A tryptophan in a surface loop marks one side of the binding site on this GIY-YIG domain-containing protein from Cyanophyceae. The site also takes in a largely hydrophobic stretch of strand and several arginines, and a 64-residue minibinder meets it with two helices, a short strand and loops. All structures and outcomes described here are predictions of a structural model, plausible but untested by experiment.

Target sequence: MTEFIDPFKLPYVDLLDRKNLPNCPAIYFAIDSQNRVLYVGQATNLATRWKNHRRVYQLQEINKDSLVRIAWQPWTLEDLSEAERYFINNSKKDLK

Starting binder, the first parent sequence: QLPFFAGPSYKEVKENIEKIKKIFEKRSKGGDPKIVKRFAESLANFLLEQYEKNGKMEVDTTEQ

Structure prediction before any mutation:
């Protein structure tokens, strides 16, 4: 399997800090503290999507027992190309 | 909590993963098609692997 995208290494915020999600288009992942991917979705604006996310209450219940985080990968063509270049190079050093 | 995790069958999850791939490819206009396809395939393989390991995962194909 290609490791080109690794949702476990993507930038994230905790579910309770979801207001700090960026205003960018993205594919996103809700992941618990045992690295189980609970939800995958897409948004044209990640911050707006999570303001009233359709599963937020169910995820908050899970969060009580297993800390949930929201990780994301940029969705736009330009952002994706640059993120892809950073991910390839960043397998050798930190992403900026 | 059961409705969240008792939802889709394996077939339904695979179909939603394919929809995510196609939406991603459609919206990645102007990028290198080979890079976009490789990224989409990597994502699809990851998601299928996660579903097979955990048995519970919702894949949302809505565009919001």
């Amino acid at each position: 399997m290609t490791e080109f995208i690794d949702p476990f290494k993507l930038p994230y915020v905790d579910l309770l800090d979801r207001k700090n999600l960026p205003n960018c288009p993205a594919i996103y992942f809700a992941i618990d503290s045992q690295n189980r991917v609970l939800y995958v979705g897409q948004a044209t604006n990640l911050a707006t999507r999570w303001k009233n996310h359709r599963r937020v209450y169910q995820l908050q219940e899970i969060n009580k027992d297993s800390l949930v985080r929201i990780a994301w990968q940029p969705w736009t063509l330009e952002d994706l190309s640059e993120a892809e270049r950073y991910f390839i190079n960043n397998s050798k050093k930190d992403l900026k | 909590q059961l409705p969240f995790f008792a939802g889709p069958s394996y077939k339904e999850v695979k179909e939603n993963i394919e929809k995510i791939k196609k939406i991603f490819e459609k919206r990645s206009k102007g990028g290198d098609p080979k890079i976009v396809k490789r990224f989409a395939e990597s994502l699809a393989n990851f998601l299928l692997e996660q579903y097979e390991k955990n048995g519970k995962m919702e894949v949302d194909t809505t565009e919001q």

### Position 57

In this binder, M to V at position 57 is predicted to leave binding essentially unaltered. Methionine lies against target V37 and V40, whereas the shorter valine reaches only V37. Small gains and losses elsewhere may cancel, and the parent sequence stays.

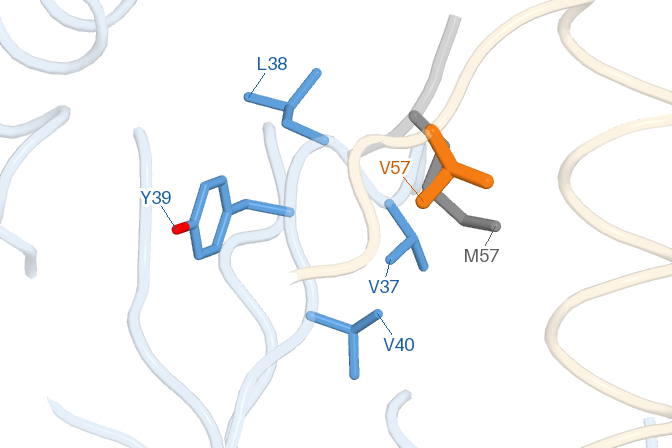
M to V at position 57 beside target V37 to V40, with the old side chain gray, the new one orange and target residues blue. Only one of the repeated predictions is pictured each time, with dashes for its possible hydrogen bonds; a bond that most other predictions lack is treated as absent in the text.

### Positions 58 and 60

If you make E to W at position 58 and D to M at position 60, predicted binding goes down. Both acids pair their backbones with the target strand and form salt bridges to its R54, with E58 also reaching R55. The mutant has no reliable placement, plausibly because both charges are gone.

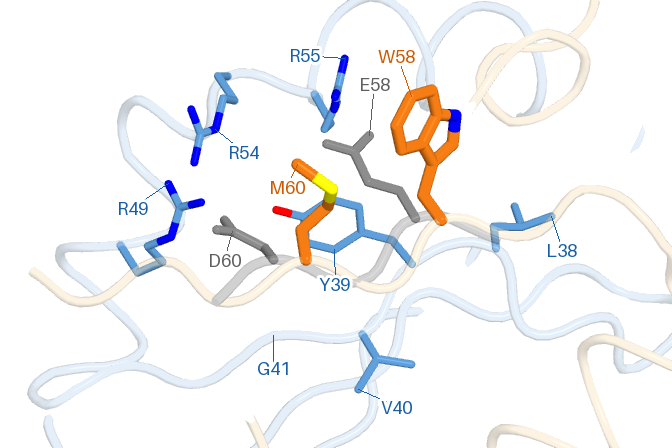
E to W at position 58 and D to M at position 60, with target Y39, R49, R54 and R55.

### Positions 27, 61 and 63

The computed outcome for R to Y at position 27, T to K at position 61 and E to F at position 63 is a large loss. In the parent sequence, R27 rests on target W75, T61 has a backbone hydrogen bond to target Q42, and E63 grazes Q42. The mutant's position is uncertain, and no single mutation can be blamed.

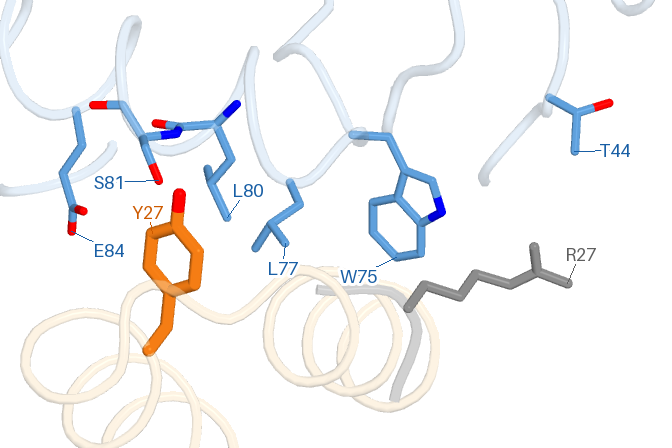
R to Y at position 27, overlaid on the parent pose, near target T44, W75 and L80.

### Positions 50 and 58

Modelled binding with Q to Y at position 50 and E to Q at position 58 worsens. Binder Q50 ordinarily sits against target F8 and V37. Extra bulk there, or the loss of the charge that pairs with target R54 and R55, could explain why no clear complex emerges.

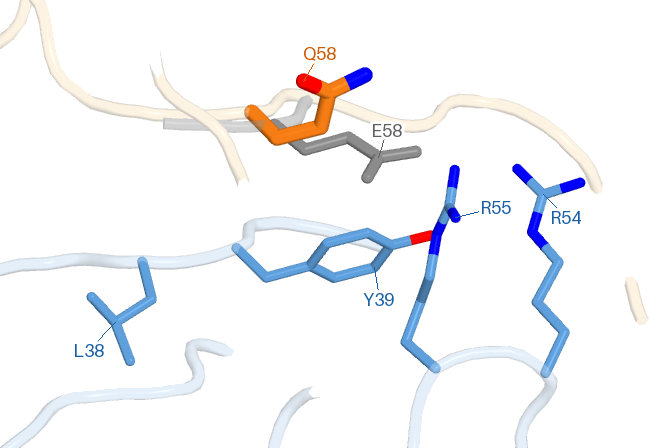
E to Q at position 58, with target L38, Y39, R54 and R55.

### Positions 5, 57 and 59

In this model, F to S at position 5, M to I at position 57 and V to A at position 59 appear to leave the binder worse at binding. F5 covers target L38 and I62, M57 meets V37 and V40, and V59 brushes V40. The mutant offers less hydrophobic surface, which may be why it docks unconvincingly.

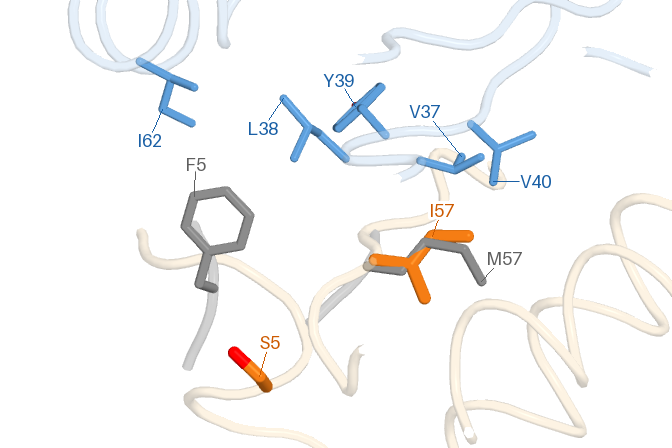
F to S at position 5 and M to I at position 57, with target V37, L38, V40 and I62.

### Position 47

L to D at position 47 sharply reduces predicted binding. The leucine projects from the second helix onto target V40. Aspartate would put a charge against that nonpolar side chain, a likely reason the mutant finds no settled orientation.

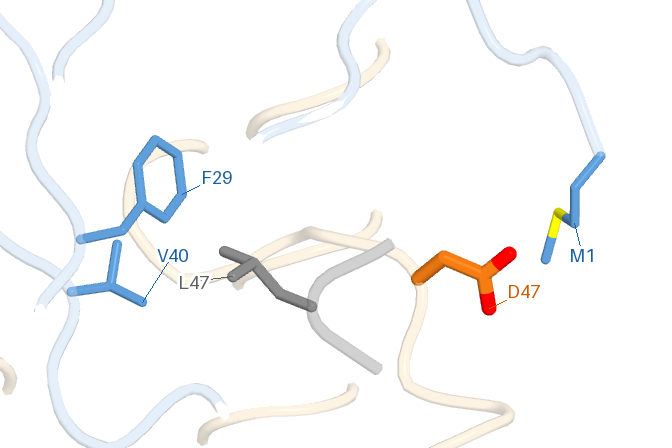
L to D at position 47, overlaid on the parent pose, near target F29 and V40.

### Position 60

If you make D to Q at position 60, expected binding goes down steeply. The aspartate hydrogen-bonds to target Y39 and forms a salt bridge with R54. Glutamine, longer and neutral, probably cannot do both jobs, and the complex becomes poorly defined.

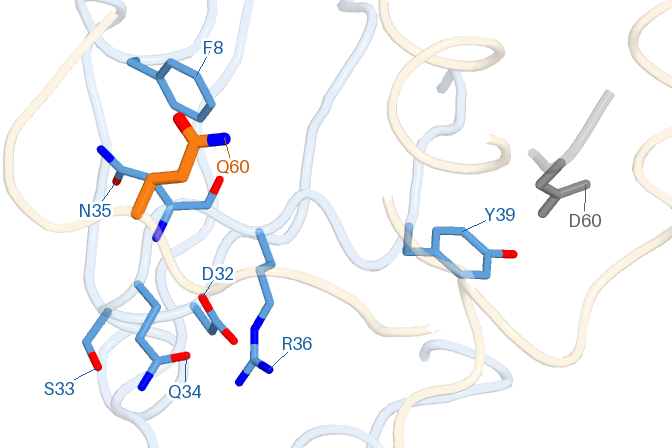
D to Q at position 60, overlaid on the parent pose, with target residues including R36 and Y39.

### Position 46

Against the parent sequence, the predicted outcome for F to R at position 46 is a heavy loss. This second-helix ring nestles among target P7, F8 and V37. Such a nonpolar patch presumably offers arginine's charge little compensation, and no dependable binding mode remains.

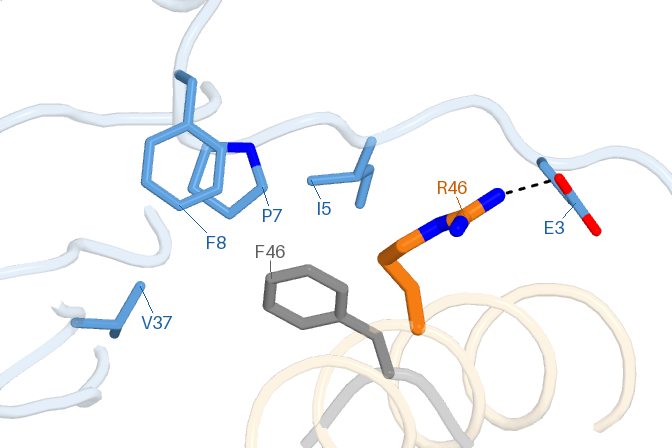
F to R at position 46, with target P7, F8 and V37.

### Position 60 again

Computed binding with D to S at position 60 worsens, though less than with glutamine. Serine can hydrogen-bond but has no charge for target R54, and the mutant's placement is doubtful. Both neutral replacements suggest that the carboxylate matters.

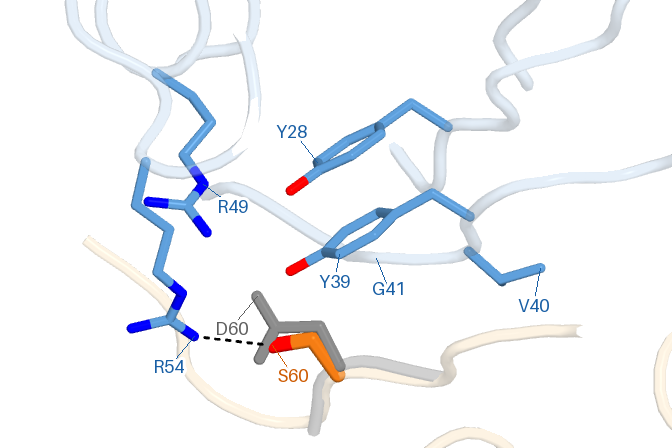
D to S at position 60, with target Y39, V40, R49 and R54.

### Position 47 again

In this model, L to Y at position 47 appears to leave the binder much worse at binding, without a well-defined complex. The space beside target V40 seems to suit a moderate aliphatic side chain better than either an acid or a large ring with a polar tip.

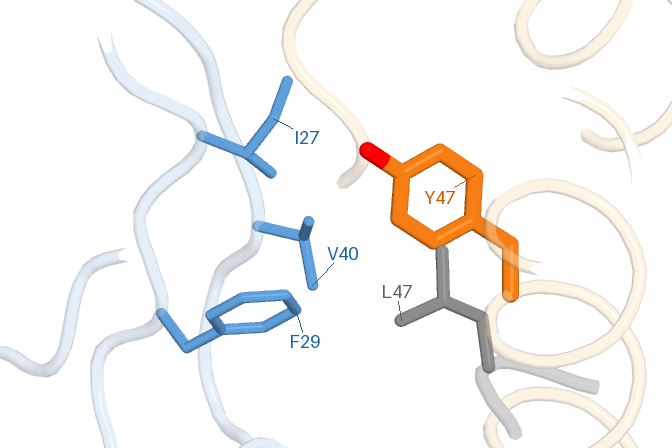
L to Y at position 47, with target I27, F29 and V40.

### Positions 27 and 29

Together, R to A at position 27 and K to F at position 29 reduce predicted binding. Alanine still touches target W75, presumably with less surface. The loop phenylalanine only skims target L77, where lysine had no stable contact, and binder T62 loses its backbone hydrogen bond to target Q42.

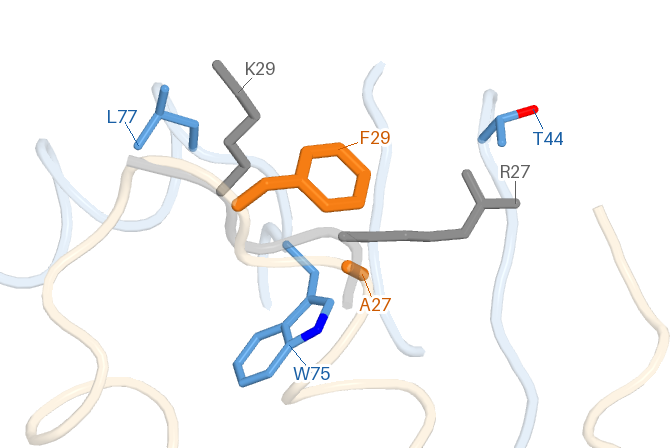
R to A at position 27 and K to F at position 29, with target T44, W75 and L77.

### Position 27

If you make R to K at position 27, predicted binding goes up. Lysine lies on target W75 as arginine does, so the benefit may be indirect: binder F24 now reaches target I5 and binder E63 meets target T44, although the T62 bond to target Q42 is lost. This mutant becomes the parent sequence.

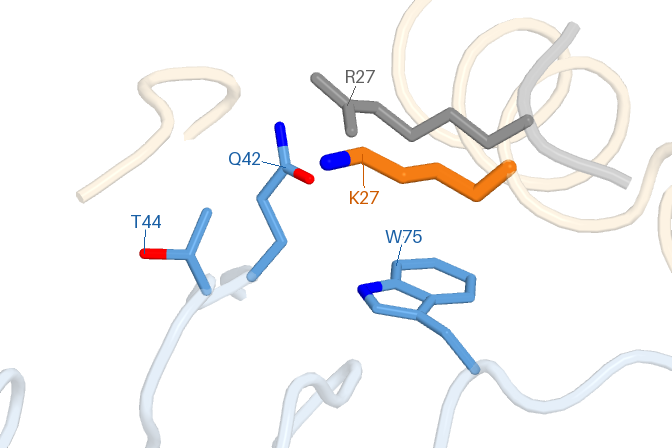
R to K at position 27, with target Q42, T44 and W75.

### Positions 27 and 63

The modelled outcome for K to I at position 27 and E to K at position 63 is a large loss. A branched side chain replaces the flexible one on target W75, and the charge beside target Q42 and T44 reverses. Either could account for the mutant's uncertain docking.

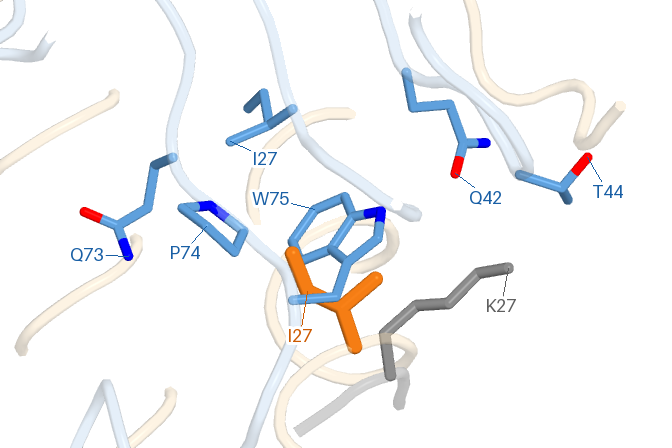
K to I at position 27, overlaid on the parent pose, near target Q42, T44 and W75.

### Position 59

Predicted binding with V to A at position 59 worsens greatly, leaving no trustworthy pose. The valine's glancing contact with target V40 does not explain this. Valine favors strand geometry more than alanine does, so it may help hold binder E58 and D60 in place.

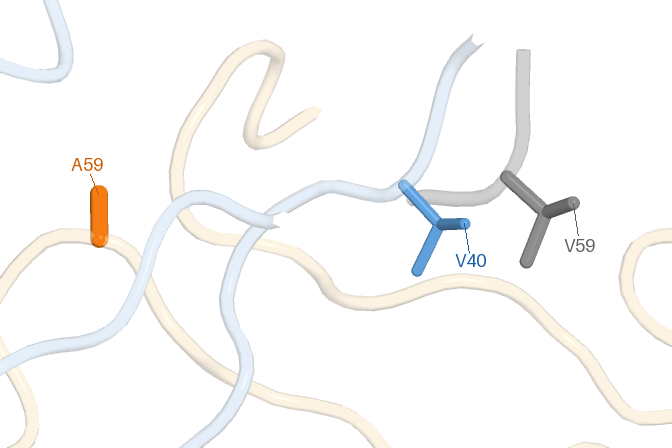
V to A at position 59, overlaid on the parent pose, beside target V40.

### Position 29

In this model, K to F at position 29 appears to leave binding no better or worse. A faint contact with target L77 becomes a hydrogen bond between backbones, which makes no direct use of the ring. The parent sequence keeps lysine.

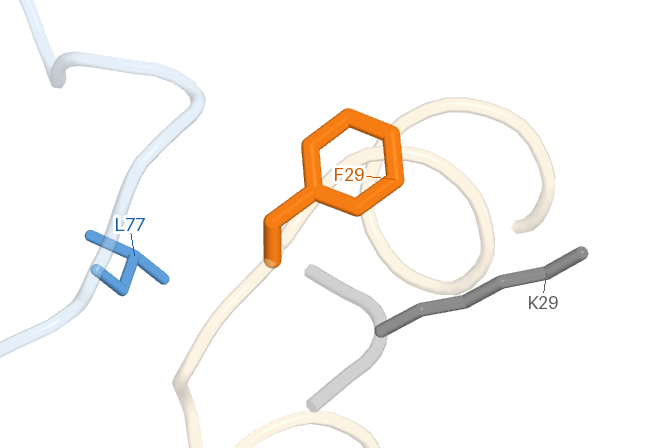
K to F at position 29, beside target L77.

### Position 57 again

In this binder, M to L at position 57 boosts predicted binding. Leucine keeps target V37 and gives up V40, while binder D60 regains a salt bridge to target R54 that had lapsed. Valine keeps the same contact without benefit in the earlier parent, so leucine's shape may seat the adjoining strand better. The mutation is carried forward.

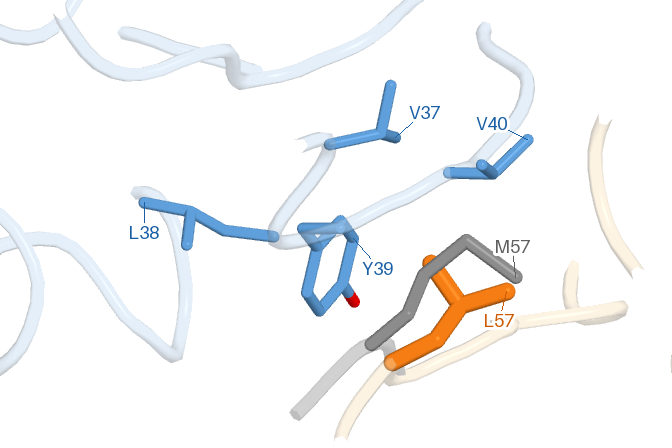
M to L at position 57, with target V37 to V40.

### Position 5

If you make F to R at position 5, computed binding stays about the same. In the current parent sequence this loop phenylalanine has no consistent contact with the target, and arginine finds none either. F5 is retained.

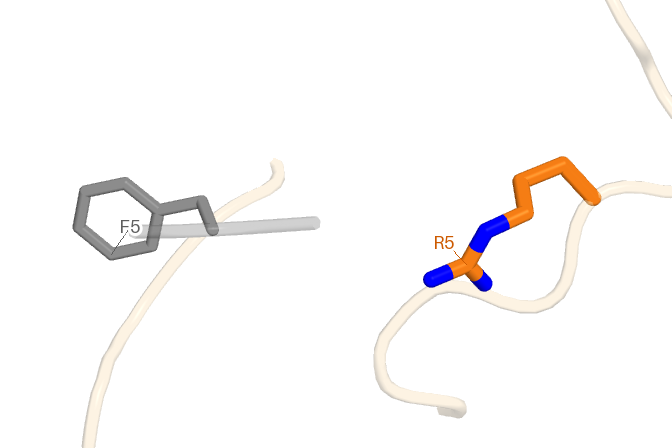
F to R at position 5, with the old binder overlaid on the new pose and no target residue near enough to draw.

### Positions 4, 20 and 24

The predicted outcome for F to G at position 4, I to F at position 20 and F to I at position 24 is a gain. Glycine gives up only light loop contacts. On the first helix, F20 presses against target I27, V40, G41 and Q42, where isoleucine merely grazed I27 and V40. I24 keeps target W75 and trades I5 for I27 and Q42. Fuller packing probably helps, even though binder D60 loses its bridge to target R54, but the mutations' shares cannot be separated. All three enter the parent sequence.

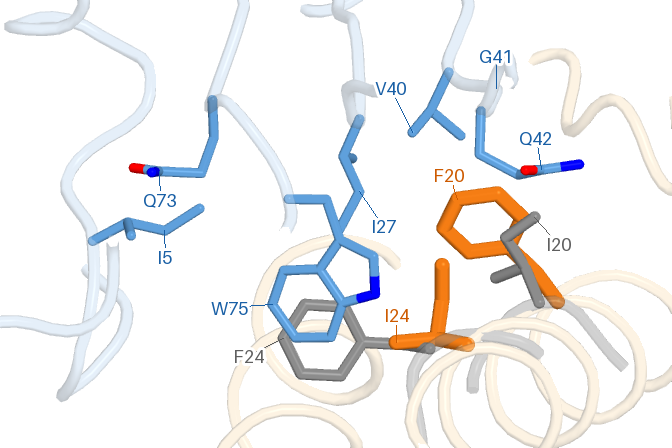
I to F at position 20 and F to I at position 24, with target I27, V40, G41, Q42 and W75.

### Positions 26 and 31

Modelled binding with K to R at position 26 and G to Q at position 31 improves. R26 brushes target L80, where lysine had no lasting contact. Glycine hardly reached target L77, but Q31 lies on W75 and hydrogen-bonds to the T76 backbone. The binder also shifts: its K27 pairs backbones with target E78, its F39 reaches E3 and Q73, and its I24 leaves W75. Closer engagement of the target loop may explain the gain, and both mutations are kept.

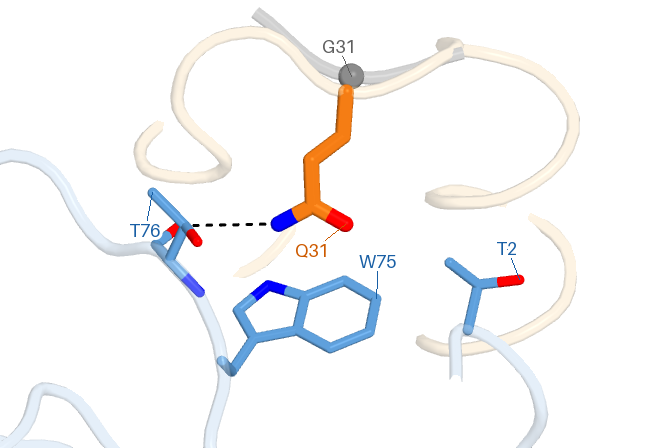
G to Q at position 31, with the old binder overlaid on the new pose, near target T2, W75 and T76.

### What the target favors

This last mutant is the best design, with predicted binding far above that of the start. It carries G4, F20, I24, R26, K27, Q31 and L57.

Final sequence: QLPGFAGPSYKEVKENIEKFKKIIERKSKGQDPKIVKRFAESLANFLLEQYEKNGKLEVDTTEQ

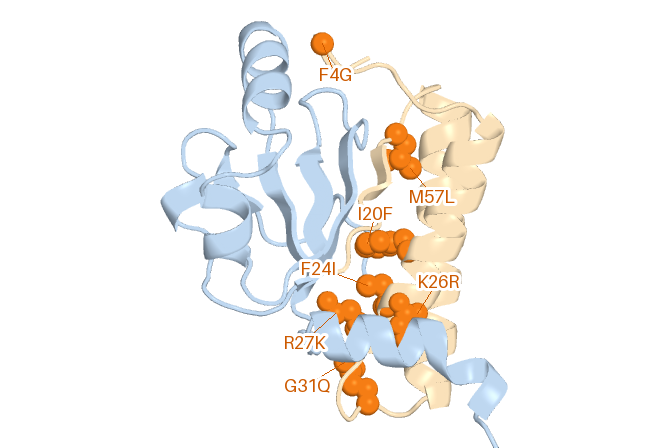
The final complex, with the target pale blue, the binder pale orange and side chains that differ from the start as orange spheres.

The predictions favor a binder strand that pairs with target L38 and V40, with acids at positions 58 and 60 facing target R54, R55 and, in the final pose, R49, and with valine between them. Beside it they favor nonpolar side chains of fitting size: F46 on target P7, F8 and V37, L47 on V40, and L57 on V37. On the first helix, F20 and I24 cover target I27 and Q42, lysine is preferred at position 27, and the following loop offers polar S28 and Q31 to target W75, though the support for F20, I24 and Q31 comes only from combined mutations.

The predictions argue against neutralizing the strand acids, shrinking V59, placing charge at position 46 or 47, or enlarging L47 to tyrosine. Positions 5 and 29 appear more tolerant.